# Fitting a nanobody to a bacterial DUF3024 protein

A surface that mixes charged and nonpolar side chains poses an awkward problem: a binder has to cover the greasy patches without burying unpaired charges or pushing like charges together. The site on this bacterial DUF3024 domain-containing protein was of that kind, with arginines, lysines and glutamates lying among valine, isoleucine and tryptophan. All structures and outcomes described here were computed, with effects judged from interface scores rather than from experiments.

Target sequence: MPLPELVRALVEKKVVSFYDRRVPPHIRDKVRLAHKVRGKSVTIFEERAPWRAELTDWTSLSVAQMRYDDKTGKWTLYCADRNGRWHEYPELKPTKNIDELLDEIDKDPTKIFWG

Starting nanobody (VHH): EVQLVESGGGLVQAGGSLRLSCAASGFSVGMRSMGWYRQAPGKQRVVVASIYKWGLTEYPDSVKGRFTISRDNAKNTVYLQMNSLKPEDTAVYYCAKAEYWGYEVTHWGQGTQVTVSS

Here is the predicted structure of the unmutated complex.
Amino acid sequence: MPLPELVRALVEKKVVSFYDRRVPPHIRDKVRLAHKVRGKSVTIFEERAPWRAELTDWTSLSVAQMRYDDKTGKWTLYCADRNGRWHEYPELKPTKNIDELLDEIDKDPTKIFWG
Amino acid sequence: EVQLVESGGGLVQAGGSLRLSCAASGFSVGMRSMGWYRQAPGKQRVVVASIYKWGLTEYPDSVKGRFTISRDNAKNTVYLQMNSLKPEDTAVYYCAKAEYWGYEVTHWGQGTQVTVSS
């Protein structure tokens, strides 16, 4: 089942606002944050524009994933390993408040999201 | 306080090898973008190796196949193995801590001189 329409609209609005806070304006032609919604999951990526003549595609690294549970209305934060496998982030309990997830990603106290 | 301390530079004959070390403190090298840069006299500082999250590495064509960046998380140290050295590799070599794929260098080491004689 996909995200409810209002939940999707809200999470996407908050994620876009988070991108504006995170990426310095002077490098936005070279670095961006992007997201993808699949089912009830929202995945955030950090992407690099092609930087050499032989490169044609953006390079993408997964940062974080937020998963929605429509029974509880709560979001759970996930972090990736080097193989692209998602694991529940243990330092933040599921919460209805998307800003708590985004703040945890931004502050990155465990250094798992940005390094 | 973040600190980066390079060592391992010196004088070497063309065709020779050197390994540079960058001892880091104040952060973990394993989770950060790190790089080696060099600056020849009168030239701009340019990147010669980058290592990113999960061990992804990048090199410009001028050193590809000759230089290898690596890191040892237990020693919190980044290395540059330089093989088949040429006189044009003569420069001060700098370790760097960076963000955003290397586009924002946040900290530099003080540099180590590498001189390659013909």

Numbering is sequential along each chain and follows no antibody scheme. Each design in this ranked series made one substitution in the best design so far, initially the starting nanobody, and was compared with it.

## Tyrosines of CDR2 and CDR3

Y52W enlarged a CDR2 tyrosine that only grazed the target's Arg48. The design was predicted to bind far worse and was set aside. It could not be placed reliably on the target, so its contacts were unknown. Possibly the larger ring did not fit, or it disturbed the shape of the loop.

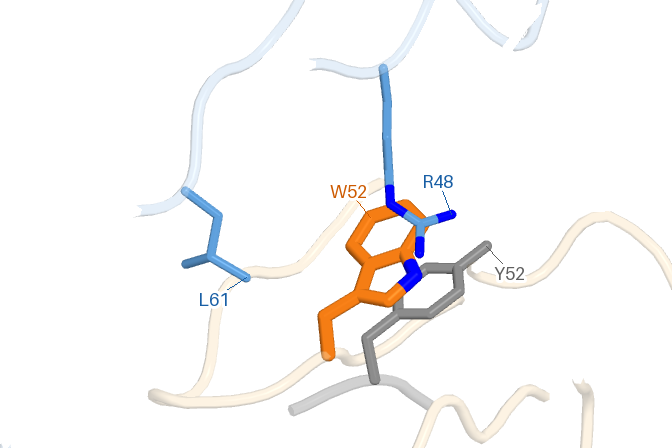
Y52W with target Arg48 and Leu61, showing the old side chain in gray, the new one in orange and target residues in blue. Each close-up shows one of several predicted models, with close polar atoms joined by dashes; the text follows the consensus of the predictions, so the two can differ.

Y100H changed a CDR3 tyrosine that hydrogen-bonded to the backbone of target Arg22 and rested against Pro24, Ile27 and Val31. This substitution was expected to hurt greatly, and tyrosine stayed. No trustworthy model of the complex emerged, but histidine, being smaller and more polar, probably covered that nonpolar patch poorly.

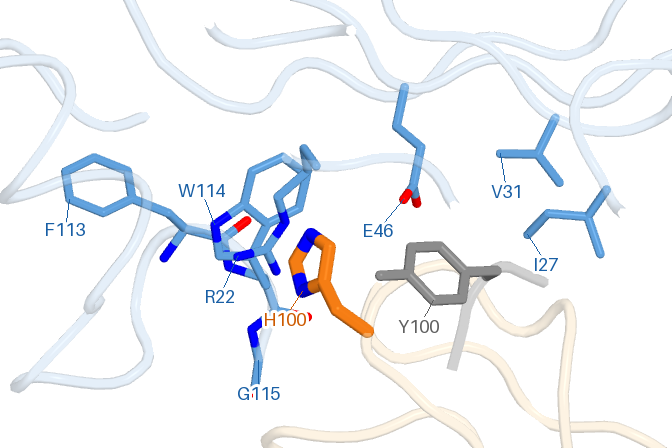
Y100H laid onto the earlier design's pose, with target Arg22, Ile27, Val31 and Trp114.

Y103S removed a CDR3 ring that lay against target Lys30, Val31 and Arg48, along with a side chain that hydrogen-bonded to that arginine. By the score, the design was far inferior, and it was dropped. Its binding geometry was uncertain, though serine was presumably too short to span those residues.

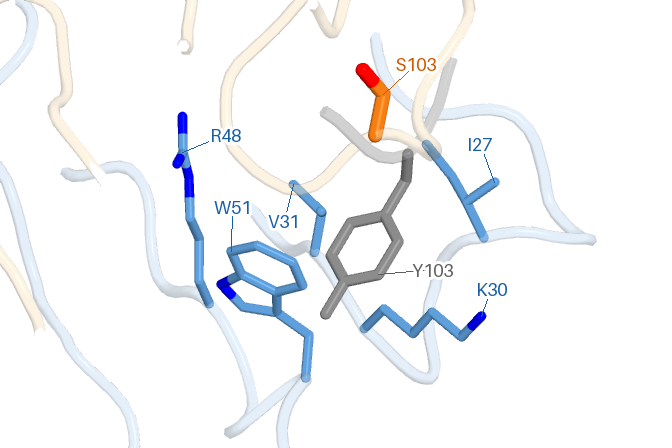
Y103S with target Lys30, Val31 and Arg48.

Y103E put an acid in place of the same tyrosine, near the target's positive Lys30 and Arg48. Predicted binding was again much worse, so Tyr103 remained. There was no dependable structure to inspect. Together, the two substitutions suggested that this position needed a broad ring against valine and the hydrocarbon stems of lysine and arginine, which an opposite charge could not replace.

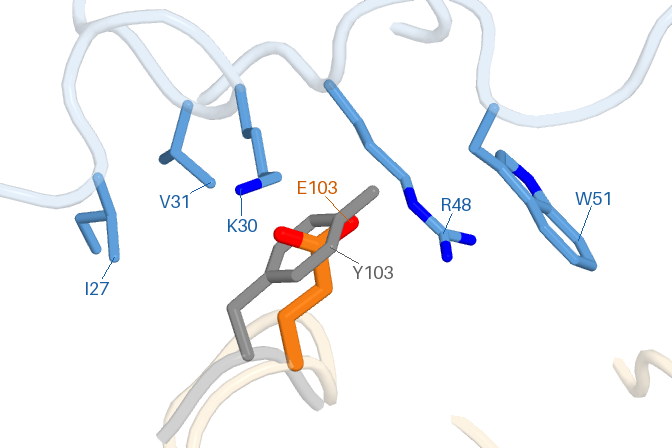
Y103E laid onto the earlier design's pose, with target Lys30, Val31 and Arg48.

## CDR1 and the length of CDR3

R32Y replaced a CDR1 arginine that touched target Gly115 and hydrogen-bonded to its backbone, while sitting near the like charge of Lys111. The change was expected to hurt and was not kept. The modelling gave no convincing placement. Any relief from repulsion may have been outweighed by the difficulty of accommodating a rigid, bulky ring.

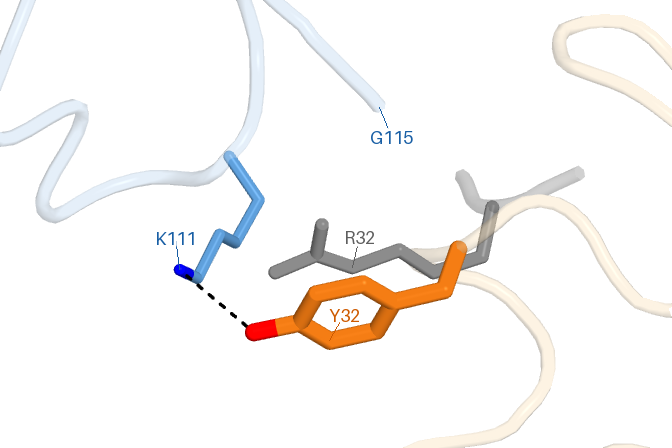
R32Y with target Lys111 and Gly115.

W101L shrank a CDR3 tryptophan that spread across target Val31, Glu46, Glu47, Arg48, Thr59 and Leu61. The design was predicted to bind worse, and tryptophan was retained. Leucine's contacts could not be assigned with confidence, but it likely covered less of these strands than the flat indole ring had.

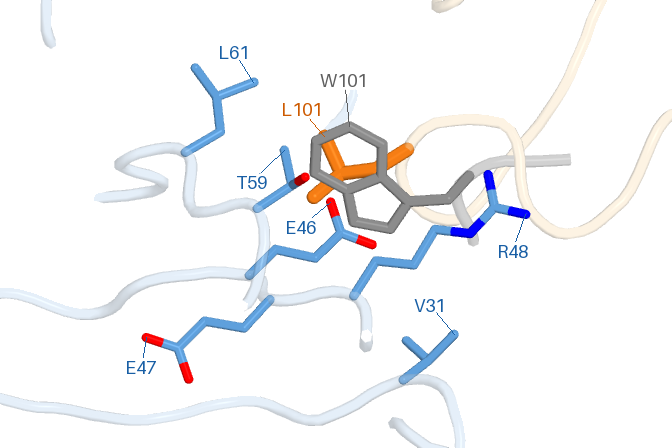
W101L with target Val31, Glu46, Glu47, Arg48, Thr59 and Leu61.

K97D reversed a charge at the base of CDR3, where the lysine had no lasting contact with the target. This design was superior by the score and became the best design so far. Asp97 made no steady contact either, but other residues shifted. The binder's Phe27 and Arg32 now leaned on target Lys111, and Arg32 traded its contacts with target Gly115 for a salt bridge to Asp108. The binder's Trp101 also drew away from target Val31. The benefit was probably indirect, through loop shape or overall charge.

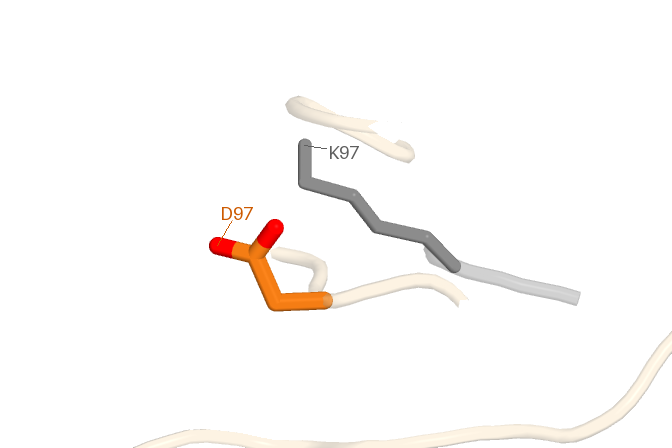
K97D, with no target residue close enough to be drawn.

E104L, made with Asp97 in place, changed a CDR3 glutamate that touched target Pro24 and hydrogen-bonded to His26. It was expected to help and was carried forward. Leu104 kept the proline contact without the hydrogen bond. Elsewhere, the binder's Phe27, Arg32 and Tyr100 lost their respective contacts with target Lys111, Asp108 and Pro24. A nonpolar neighbor may have suited the proline better, since a partly buried carboxylate gives up favorable interactions with water.

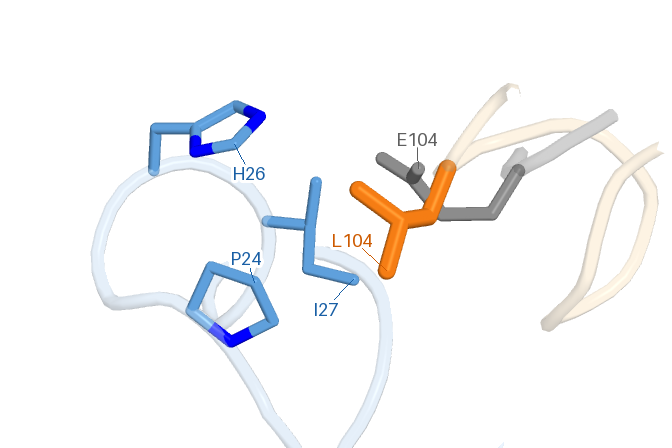
E104L with target Pro24, His26 and Ile27.

## Around the target's Arg48 and Arg22

E58Y exchanged a CDR2 glutamate that formed a salt bridge with target Arg48 and rested on Trp51. The result was inferior by the score, so Glu58 stayed. Tyrosine still met Trp51, but the salt bridge was gone, and the binder's framework Lys64 came close to the like charge of target Arg52. Charge pairing seemed to matter more here than extra aromatic surface.

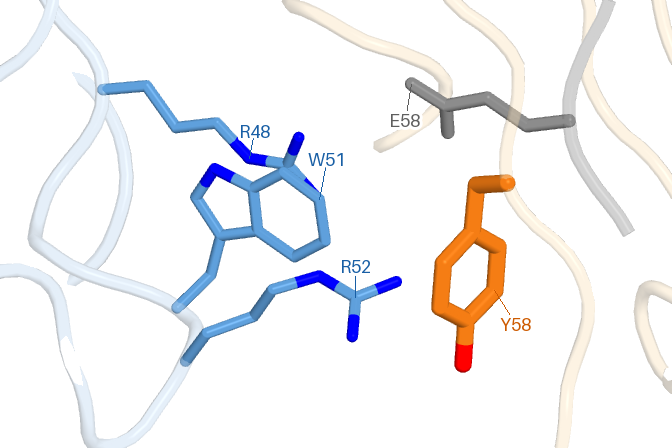
E58Y with target Arg48, Trp51 and Arg52.

Y100K returned to the CDR3 tyrosine, which by now hydrogen-bonded to both the backbone and side chain of target Arg22 and nestled against Ile27, Val31 and Trp114. The design was predicted to bind much worse and was discarded. It had no reliable bound arrangement. Lysine would plausibly have brought a positive charge into nonpolar surroundings, next to an arginine.

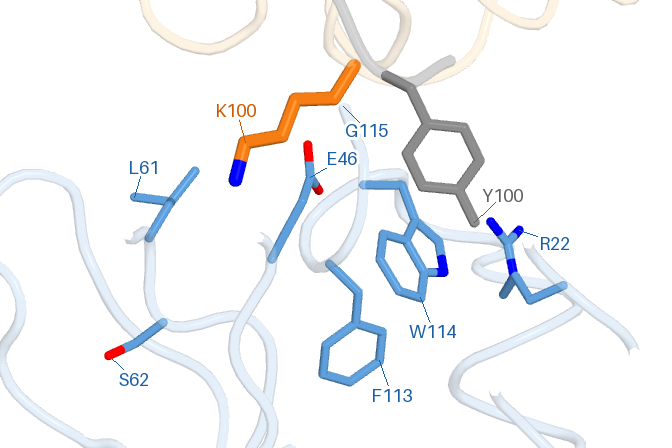
Y100K laid onto the earlier design's pose, with target Arg22, Glu46 and Trp114.

E99W replaced the neighboring glutamate, which formed a salt bridge with target Arg22. This was expected to hurt severely, and Glu99 was kept. Where the tryptophan would sit remained unclear. Loss of the charge pair, added bulk or both could have been responsible.

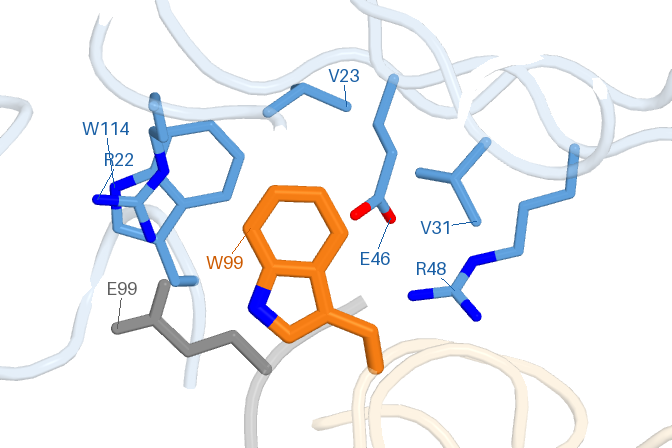
E99W with target Arg22, Val23 and Trp114.

Y100L put an aliphatic side chain in place of the tyrosine that linked target Arg22 with Ile27, Val31 and Trp114. The design was inferior by the score and was not adopted. Leucine still reached Val31 and Trp114 but lost Ile27 and the hydrogen bonds. The binder's Trp101 gained contact with target Thr59, while its Leu104 left target Pro24. The setback was milder than with histidine or lysine, suggesting that nonpolar character did part of tyrosine's job and that reach and hydrogen bonding did the rest.

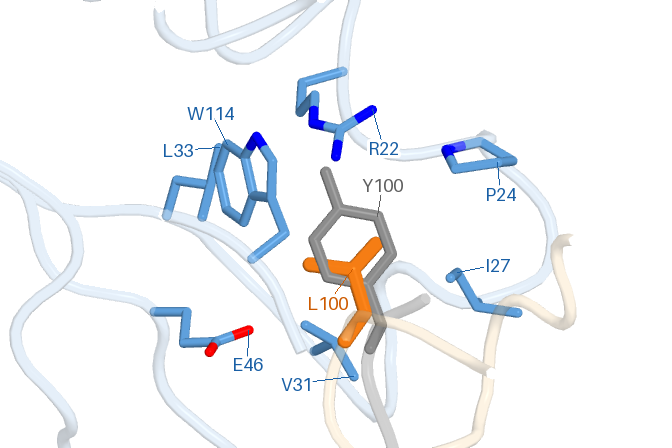
Y100L with target Arg22, Ile27, Val31 and Trp114.

## The target's loops and strands

W54F trimmed a CDR2 tryptophan that at this stage only brushed target Arg82. Predicted binding was about the same, and the best design so far kept Trp54. Phenylalanine settled against target Leu61 and Arg82, and the binder's Phe27 regained contact with target Lys111. Either ring appeared acceptable, and the added contacts brought no clear advantage.

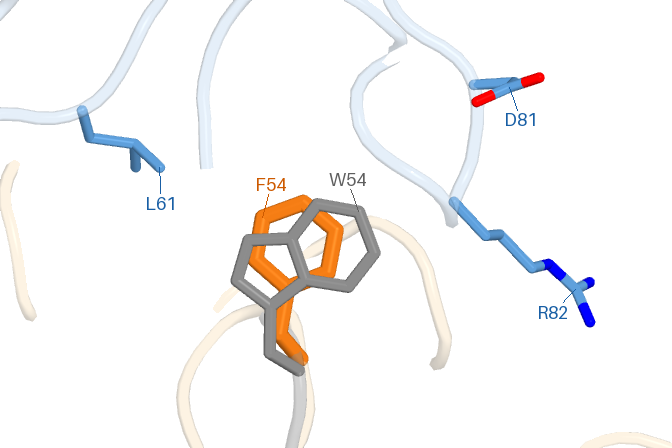
W54F with target Leu61, Asp81 and Arg82, the old binder laid onto the new pose.

R32S shortened the CDR1 arginine, which now pressed against the similarly charged Lys111 of the target. The design was predicted to bind better and became the best design so far. Serine only skimmed Lys111 and Gly115. The binder's Tyr100 gained packing against target Arg22, while its Ser33 lost a hydrogen bond to the backbone of target Gly115. Tyrosine had also removed the charge, albeit in an earlier background, so the likely advantage was relief of repulsion without bulk.

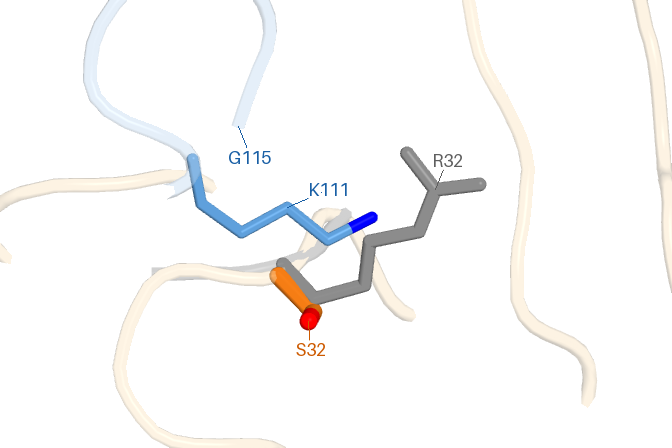
R32S with target Lys111 and Gly115.

L56E placed an acid at a CDR2 position where leucine had no persistent contact with the target. The substitution was expected to help, and it was kept. Glu56 likewise found no steady partner. The binder's Lys53 now lay against target Ile112 and its Glu99 against target Trp114, while Tyr100 gave up its new packing on target Arg22. These shifts did not clearly explain the gain.

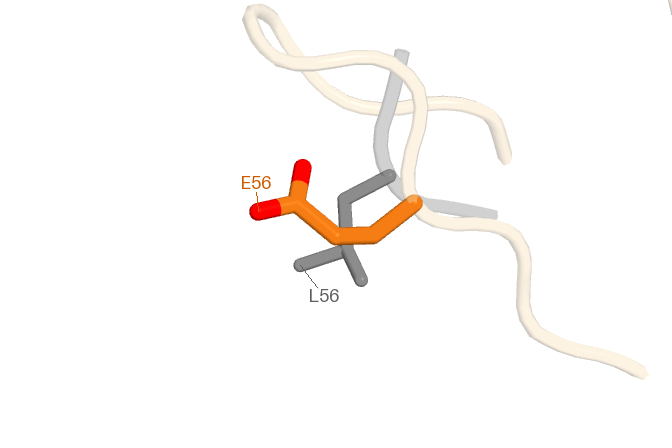
L56E, with no target residue near enough to be drawn.

W101E placed an acid where the CDR3 tryptophan covered target Glu46, Glu47, Arg48 and Leu61. By the score it was far inferior, and Trp101 stayed. Glu101 touched only Arg48, forming a salt bridge, while the binder's Glu58 lost its own bridge to that arginine. The binder's Lys53 also lost its hydrogen bond to the backbone of target Phe113, although Tyr100 gained contact with target Glu46. The new charge pair apparently displaced an existing one, at the cost of the broad coverage that leucine had probably also lacked.

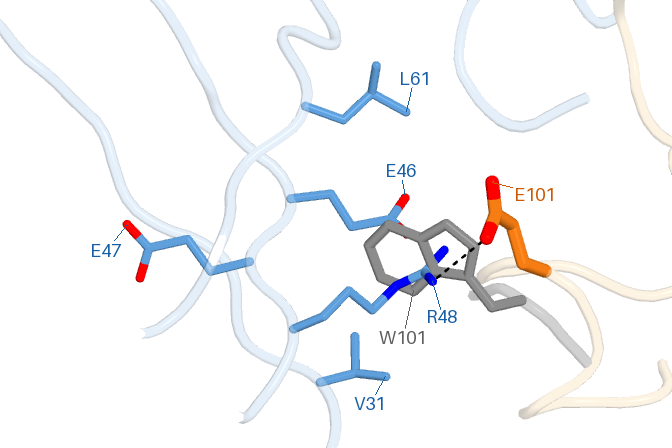
W101E with target Glu46, Glu47, Arg48 and Leu61.

## The whole interface

The best design overall combined R32S, L56E, K97D and E104L. It was predicted to bind far better than the starting nanobody, and its interface was modelled with confidence.

Its sequence: EVQLVESGGGLVQAGGSLRLSCAASGFSVGMSSMGWYRQAPGKQRVVVASIYKWGETEYPDSVKGRFTISRDNAKNTVYLQMNSLKPEDTAVYYCADAEYWGYLVTHWGQGTQVTVSS

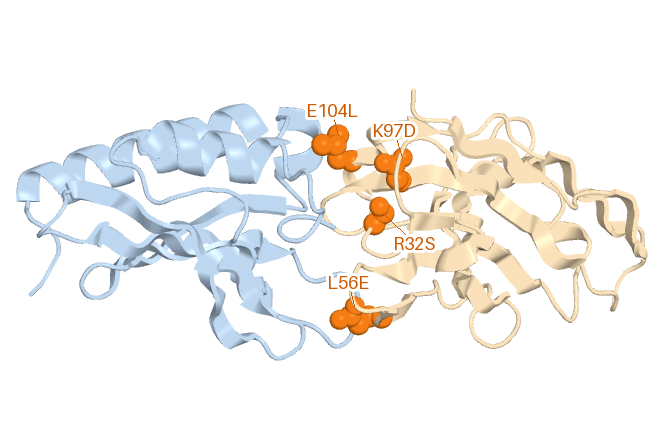
The whole final complex, with the target in pale blue, the binder in pale orange and side chains that differ from the start as orange spheres.

The predictions favored an aromatic core in CDR3: Tyr100 on target Ile27, Val31 and Trp114 with a hydrogen bond to Arg22, Trp101 across the strands bearing Glu46 to Arg48 and Leu61, and Tyr103 against target Lys30 and Val31. They also favored acids at binder positions 58 and 99, paired with target Arg48 and Arg22. In CDR2, position 54 accepted either tryptophan or phenylalanine, and Lys53, never varied, hydrogen-bonded to the target backbone at Ile112 and Phe113.

Around that core, the preferred binder had a small neutral residue at 32, a nonpolar one at 104, and acids at 56 and 97, which seemed to act indirectly. The predictions argued against shrinking or charging the CDR3 aromatics at 100, 101 and 103, trading either salt bridge for a ring, enlarging Tyr52, and placing positive charge or bulk at position 32, beside the target's Lys111.